The target was a CENP-V/GFA domain-containing protein from Gammaproteobacteria.

Target sequence (residues cited without a prefix): MYASCLCGQVKLVIKTAFISSSICHCQQCQKSHGAASAAYGVALKSEVEWLSGKKRVRKFASSERVRRGFCKDCGTNIYFYHKDHPNHLDIPLAILDTKPNLTPQCHIFVDSKVGWDPILDDLPQHAQSC

Starting antibody Fv (heavy and light chains prefixed H: and L:, each numbered sequentially): VH: QVQLVQSGAEVKKPGASVKVSCKASGYTFTQHLLHWVRQAPGQGLEWMGRINPRSGGAKYAPRLQDRVTMTRDTSTSTVYMELSSLRSEDTAVYYCARILGIRPTYWGQGTTVTVSS VL: DVVMTQSPLSLPVTLGQPASISCKSSQSLLLFYGGNTLNWFQQRPGQSPRRLIYEGSKRDSGVPDRFSGSGSGTDFTLKISRVEAEDVGVYYCMQFLQLPFTFGQGTRLEIK

Here is the predicted structure of the unmutated complex.
């Protein structure tokens, strides 16, 4: 699976299938993406190859244990990293240039979901804190 | 307050059809899926299908898909379940419900459908 | 289809005593980030079902804390710490991992 940022400076390939995929409704994802929610695929960090522009990725510590990488030139969110899962790198599905090999299996953090974008699919919904 | 109010009891002969209505109130009708679940006398619960009230798109349990049709009318906030080619084993209480999500569930009062010769 | 198996199917209990209901699924209901895709419902005599427990272990609003859910993956348990007269009814587990949603056969709880 190939992915790139909006300006094209950051390019990467995910060599293996995503382990899992979800749609996150948490406030950090909403603010980071300027969106109602964000869909991610979980990749093994060792299977992500940076083709170009890795040096253009800045990290933001959105919490003590979370780092969010983004392109410094265009602002595109490239990855989510949690220190409790050091072998994982979560890739926004929206930056893929090819079809994802695993689509979302559930909605998480639904207790902070926006009121104007309803969930009308059949996927399981989870509060995560409950 | 959220309410799901269903049409009244029905008595049908084998081979007929039944159409049960479910009127929703107390929430934005197009923002939640509605499901249909039935319960034969002395038996457990069986999921029949669900309708997306925004698009009108429905998905059905494979066992029933050839005989069940679900529709909605957004102007009256009402969903309908129609079961055709009725058999005696279709005798049951039919419920409409909001059962997905982290919010509390809401169930209609149930509609008894009796199929007898 | 995911097969849900409950035991026991009939559960006579003395008032004030604990009750335990098992639910097993034919495949794991656990999602990596989401959690367990299992709900517990109660149906009192003559009433529509109501949800007691969602995501395997979380109580719905207004559900007494004598009700608890536990387990993960394929094995789940509903417990009532002290059975009251109002607890009479049938209890169902339901999976919501995938369509069609499927229920256990039900466990009828009765007072001895």
């Amino acid at each position: 699976m190939y992915a790139s940022c909006l300006c094209g400076q950051v390019k990467l390939v995910i060599k293996t299938a995503f382990i899992s995929s979800s749609i996150c409704h948490c406030q950090q994802c909403q603010k980071s993406h300027g969106a109602a929610s964000a869909a991610y695929g979980v990749a093994l960090k060792s299977e992500v190859e940076w083709l170009s522009g890795k040096k253009r990725v800045r990290k933001f510590a959105s919490s003590e244990r979370v780092r969010r990488g983004f392109c410094k030139d265009c602002g595109t969110n490239i990855y989510f990293y949690h220190k409790d899962h050091p072998n994982h790198l979560d890739i926004p599905l929206a930056i893929l240039d090819t079809k994802p090999n695993l689509t979302p299996q559930c909605h998480i953090f639904v207790d902070s979901k926006v009121g104007w974008d309803p969930i009308l699919d059949d996927l399981p919904q989870h509060a995560q804190s409950c | 307050q959220v309410q799901l109010v269903q049409s009244g009891a029905e008595v049908k002969k084998p081979g007929a059809s039944v159409k049960v209505s479910c009127k929703a109130s107390g929430y934005t009708f197009t923002q939640h899926l509605l499901h249909w679940v039935r319960q034969a006398p002395g038996q457990g619960l069986e999921w029949m299908g669900r309708i997306n009230p925004r698009s009108g798109g429905a998905k059905y349990a494979p066992r029933l898909q050839d005989r069940v049709t679900m529709t909605r009318d957004t102007s009256t906030s009402t969903v309908y379940m129609e079961l055709s080619s009725l058999r005696s084993e279709d005798t049951a209480v039919y419920y409409c419900a909001r059962i997905l999500g982290i919010r509390p569930t809401y169930w209609g009062q149930g509609t008894t459908v009796t199929v007898s010769s | 289809d995911v097969v849900m198996t409950q035991s026991p199917l009939s559960l006579p209990v003395t008032l004030g005593q604990p009750a335990s209901i098992s639910c097993k699924s034919s495949q794991s209901l656990l999602l990596f980030y989401g959690g367990n895709t299992l709900n517990w419902f109660q149906q009192r005599p003559g009433q529509s079902p109501r949800r007691l427990i969602y995501e395997g272990s979380k109580r719905d609003s207004g559900v007494p804390d004598r009700f608890s859910g536990s387990g993960s993956g394929t094995d789940f348990t509903l417990k009532i710490s002290r059975v009251e007269a109002e607890d009479v009814g049938v209890y169902y587990c339901m999976q919501f991992l995938q369509l069609p949603f499927t229920f256990g056969q039900g466990t009828r709880l009765e007072i001895k």

All structures and binding effects reported here were computed, not measured.

## Mutant 1

When the binder carried H:p.Asn52Val/L:p.Asn36Thr, its predicted affinity fell far below that of the starting Fv, which remained the working design. H:Asn52 in CDR-H2 had rested against target Leu120, while L:Asn36 in CDR-L1 had only grazed His126. Both replacements were β-branched and may have altered loop shape, but the mutant could not be placed reliably on the target, and neither change was tested alone.

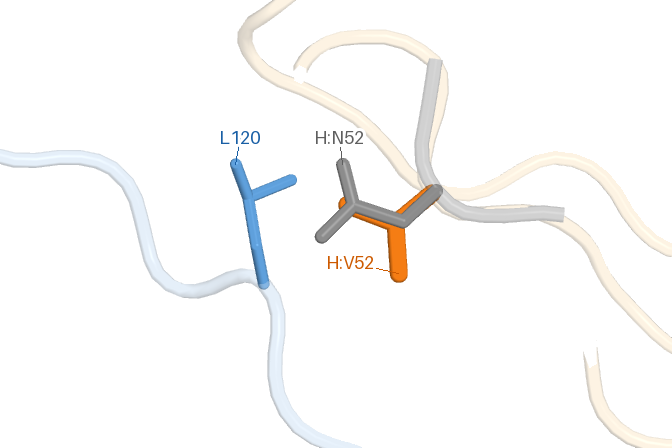
H:p.Asn52Val is overlaid on the earlier pose beside target Leu120, with the old side chain gray, the new one orange and the target blue. Each close-up shows one of several predicted models, with close polar atoms joined by dashes; the discussion ignores those that don't recur across predictions.

## Mutant 2

Introducing H:p.Gln31Trp/H:p.Arg54Trp sharply lowered predicted binding, and the pair was dropped. In the working design, H:Gln31 in CDR-H1 lay against target Pro118, and H:Arg54 in CDR-H2 against Pro118 and Leu120. The mutant had no well-defined binding mode. Although these target residues were nonpolar, one or both indole rings may have been too bulky to fit beside them.

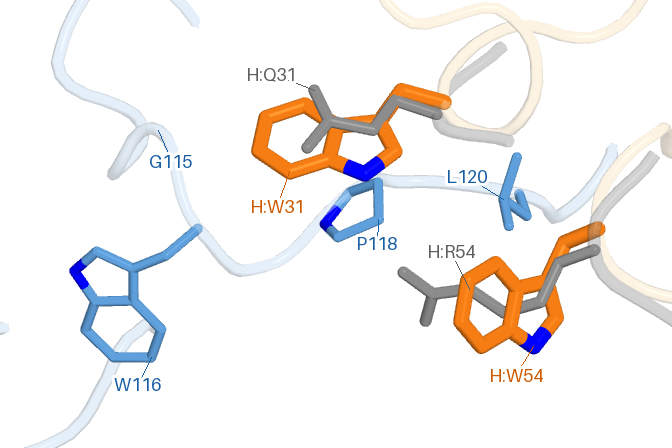
H:p.Gln31Trp/H:p.Arg54Trp is shown with target Gly115, Trp116, Pro118 and Leu120.

## Mutant 3

Compared with the working design, L:p.Glu55Tyr produced much looser modelled binding and was not kept. The CDR-L2 glutamate had leaned on target His126 and hydrogen-bonded to the backbone of Ala127. A carboxylate is well suited to accepting a backbone hydrogen bond, and the larger, stiffer tyrosine probably could not reproduce that geometry, although its own position was uncertain.

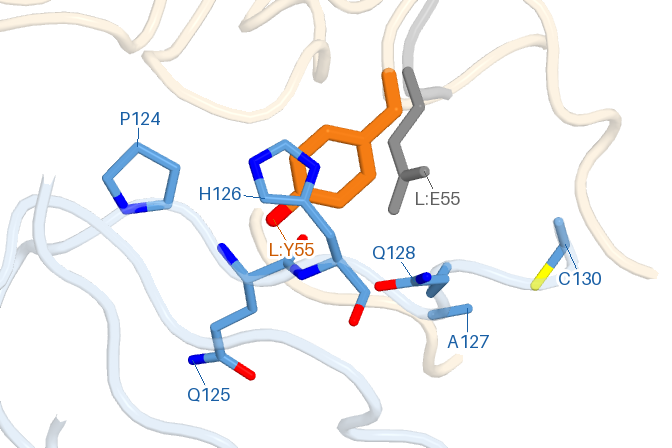
L:p.Glu55Tyr is overlaid on the earlier pose beside target Pro124 through Gln128 and Cys130.

## Mutant 4

The predicted affinity of L:p.Tyr33Arg/L:p.Gly34Ala marked a large improvement, and both CDR-L1 changes entered the working design. L:Tyr33 had contacted target Val42, Asp90 and Ile108, with a hydrogen bond to Asp90. The arginine retained Val42, exchanged Ile108 for His85 and formed a salt bridge with Asp90. It also hydrogen-bonded to His88 and, backbone to backbone, to Cys130. L:Ala34 preserved the glycine's backbone hydrogen bond to target His126 and added packing against that residue.

A long, positively charged hydrogen-bond donor appeared to suit the surroundings of Asp90, while the alanine methyl may have filled space and steadied the loop. Because the changes came together, the gain could not be divided between them.

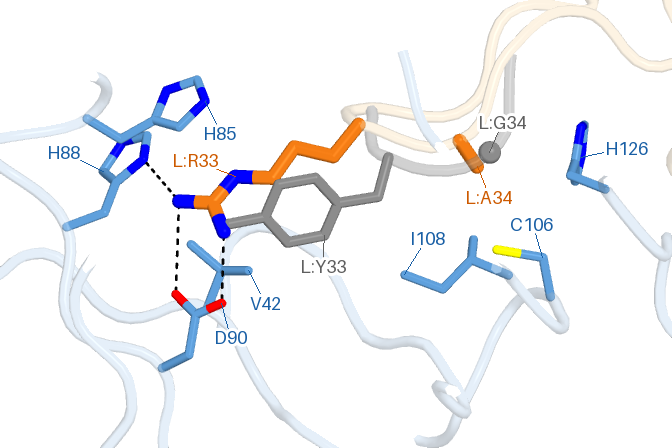
L:p.Tyr33Arg/L:p.Gly34Ala is shown with target Val42, His85, His88, Asp90, Cys106, Ile108 and His126.

## Mutant 5

Mutant H:p.Asn52Ile/L:p.Lys58Glu had far lower computed affinity than the new working design and was set aside. H:Asn52 had still contacted target Leu120. L:Lys58 in CDR-L2, initially hydrogen-bonded to the Cys130 backbone, had by then only brushed Ala127 and Gln128. No dependable complex emerged for the mutant, leaving the branched isoleucine, the charge reversal or both as possible causes.

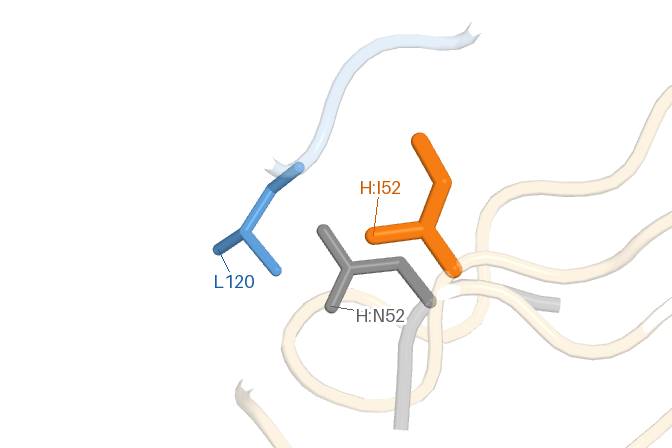
H:p.Asn52Ile is shown with target Leu120.

## Mutant 6

When the binder carried H:p.Gln31Glu, its predicted affinity held roughly steady, and the working design kept glutamine. Glutamate sat against target Pro118 as glutamine had. The two side chains are nearly the same size, which suggested that this contact depended more on shape than on charge.

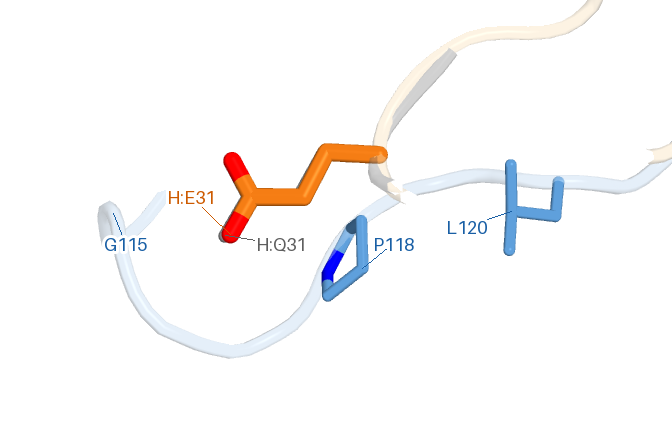
H:p.Gln31Glu is shown with target Gly115, Pro118 and Leu120.

## Mutant 7

Introducing L:p.Leu31Glu greatly reduced modelled binding, so leucine stayed. This CDR-L1 residue had nestled against target Cys106 and Pro124, whereas the mutant found no convincing placement. Burying a carboxylate on that nonpolar surface would probably have stripped it of water without supplying a compensating charge.

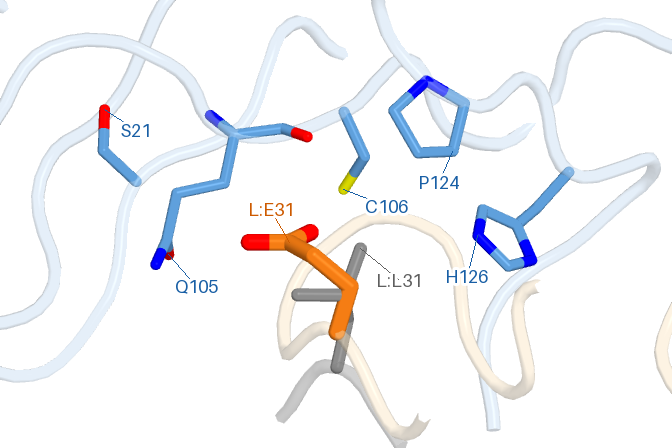
L:p.Leu31Glu is overlaid on the earlier pose beside target Ser21, Gln105, Cys106, Pro124 and His126.

## Mutant 8

Relative to the working design, H:p.Leu33Lys/H:p.Asn52Val gave much weaker predicted binding and was discarded. H:Leu33 in CDR-H1 and H:Asn52 had both met target Leu120, and the mutant's contacts could not be established. Lysine may have disrupted the leucine-to-leucine packing with its charge, but the valine, also present in mutant 1, could equally have contributed.

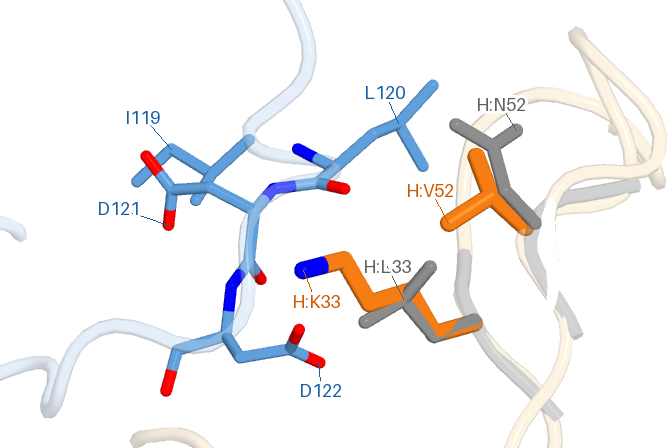
H:p.Leu33Lys/H:p.Asn52Val is overlaid on the earlier pose beside target Ile119, Leu120, Asp121 and Asp122.

## Mutant 9

The computed affinity of H:p.Ile102Thr showed a steep decline from the working design, which retained isoleucine. From CDR-H3, H:Ile102 had spanned target Val110, Asp111, His126 and Ala127. The smaller, more polar threonine made no lasting contact with the target. Elsewhere, a hydrogen bond between L:Glu55 and His126 disappeared, while H:Arg103 gained a salt bridge with Asp111. That new charge pair apparently did not make up for the lost packing and hydrogen bond.

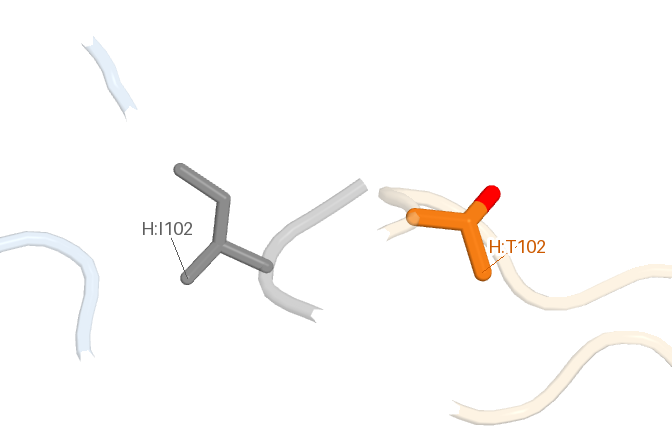
H:p.Ile102Thr is shown with the previous binder overlaid on the new pose and no target residues drawn.

## Mutant 10

For mutant L:p.Phe32Ile/L:p.Arg33Glu, expected affinity was far lower than for the working design, and neither change was adopted. L:Phe32 had lain against target Ser20 and His88, next to the salt bridge between L:Arg33 and Asp90. The mutant's bound arrangement was unresolved. Repulsion between glutamate and Asp90 was a plausible cause, but could not be separated from the loss of the aromatic ring.

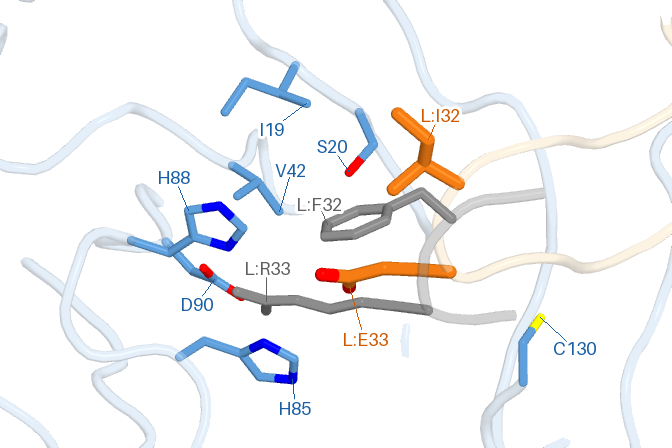
L:p.Phe32Ile/L:p.Arg33Glu is shown with target Ile19, Ser20, Val42, His85, His88, Asp90 and Cys130.

## Mutant 11

With L:p.Thr37Tyr in the binder, predicted affinity fell sharply, and threonine was retained. The compact CDR-L1 side chain had fitted against target Pro124, which L:Leu31 and L:Phe96 also contacted. Tyrosine may have overcrowded this cluster, though no trustworthy model of the complex was available to confirm it.

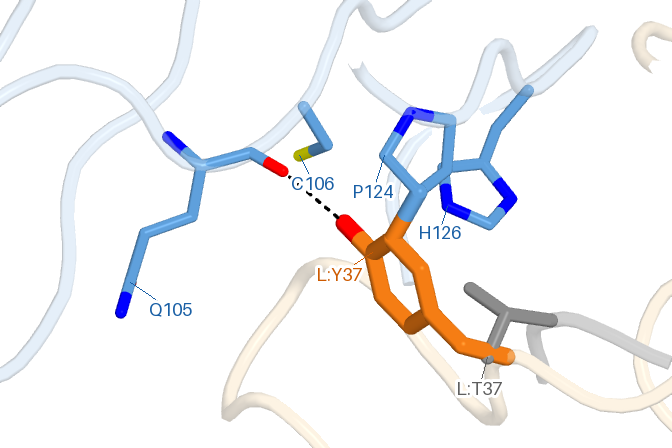
L:p.Thr37Tyr is shown with target Gln105, Cys106, Pro124 and His126.

## Mutant 12

Introducing L:p.Leu99Arg raised predicted binding, and the change joined the working design. In CDR-L3, leucine had touched target Asp122 without offering a partner for its charge. Arginine maintained the contact and added a salt bridge, while H:Lys59 lost its own bridge to the same aspartate. The net gain suggested that L:Arg99 was the better-placed partner.

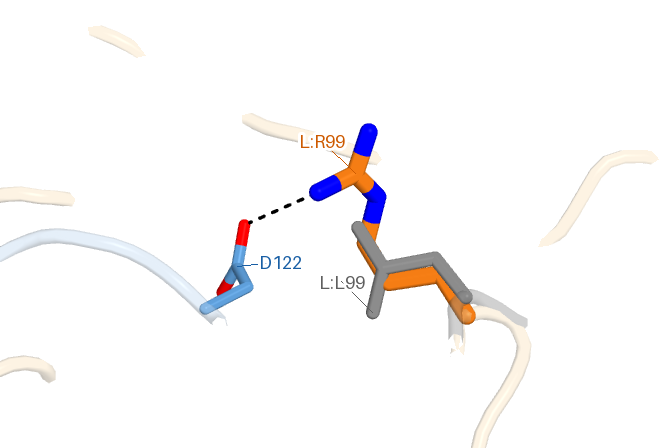
L:p.Leu99Arg is shown with target Asp122.

## Mutant 13

Against the updated working design, H:p.Gly101Lys produced far looser computed binding and was not carried forward. The CDR-H3 glycine had made only glancing contact with target Gln125, and the lysine could not be located with confidence, so contacts did not explain the result. The loop may have needed glycine's flexibility or small size.

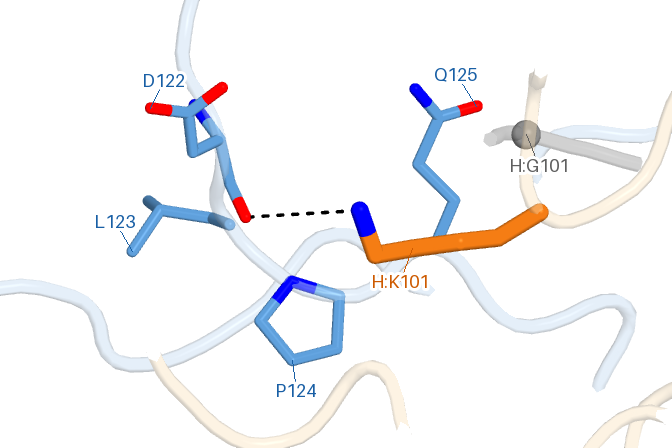
H:p.Gly101Lys is shown with target Asp122, Leu123, Pro124 and Gln125.

## Mutant 14

The predicted affinity of H:p.His32Leu/H:p.Asn52Pro represented a large decline, leaving the working design unchanged. H:His32 in CDR-H1 had skimmed target Leu120, against which H:Asn52 rested. The mutant's orientation on the target was uncertain. Proline may have distorted CDR-H2, but like every replacement of H:Asn52, it was accompanied by another change.

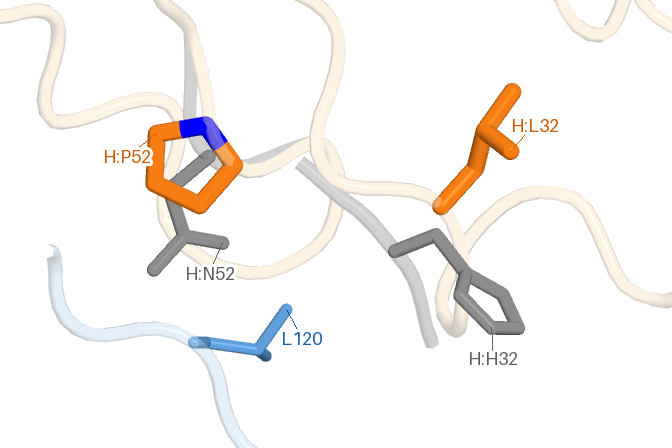
H:p.His32Leu/H:p.Asn52Pro is overlaid on the earlier pose beside target Leu120.

## Final design and target preferences

The best design was mutant 12, which carried L:p.Tyr33Arg/L:p.Gly34Ala/L:p.Leu99Arg. It was predicted to bind far better than the starting Fv, and its interface was modelled with moderate confidence.

Final sequence: VH: QVQLVQSGAEVKKPGASVKVSCKASGYTFTQHLLHWVRQAPGQGLEWMGRINPRSGGAKYAPRLQDRVTMTRDTSTSTVYMELSSLRSEDTAVYYCARILGIRPTYWGQGTTVTVSS VL: DVVMTQSPLSLPVTLGQPASISCKSSQSLLLFRAGNTLNWFQQRPGQSPRRLIYEGSKRDSGVPDRFSGSGSGTDFTLKISRVEAEDVGVYYCMQFLQRPFTFGQGTRLEIK

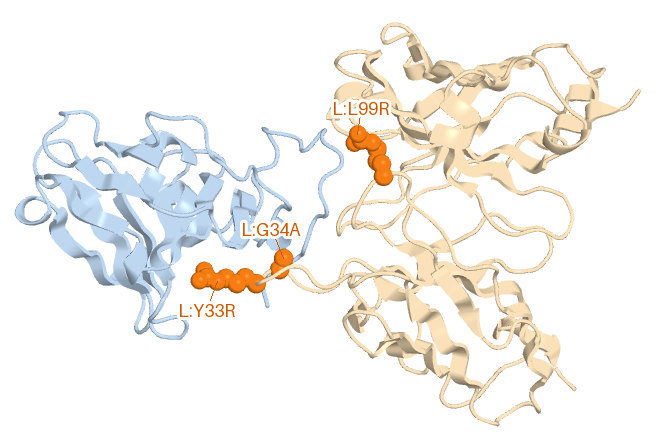
The final complex is shown with the target pale blue, the binder pale orange and the side chains differing from the start as orange spheres.

The predictions favored positive side chains opposite target Asp90 and Asp122: L:Arg33 for the former, tested together with the small L:Ala34, and L:Arg99 alongside H:Arg50 for the latter. They also favored aliphatic packing by H:Ile102 near Val110 and His126 and by L:Leu31 on Cys106 and Pro124, a compact L:Thr37 at Pro124, and a hydrogen-bond acceptor, L:Glu55, at His126 and Ala127. L:Phe32, L:Phe96 and the group around target Leu120 (H:Leu33, H:Asn52 and H:Arg54) supplied further packing, although their individual contributions were not isolated. H:Gln31 tolerated glutamate.

The predictions argued against tyrosine in place of L:Thr37 or L:Glu55, an acidic residue for L:Leu31, a small polar one for H:Ile102 and a long charged one for H:Gly101. With less certainty, because the changes were paired, they also disfavored placing negative charge opposite Asp90 and remodelling the heavy-chain contacts around Leu120.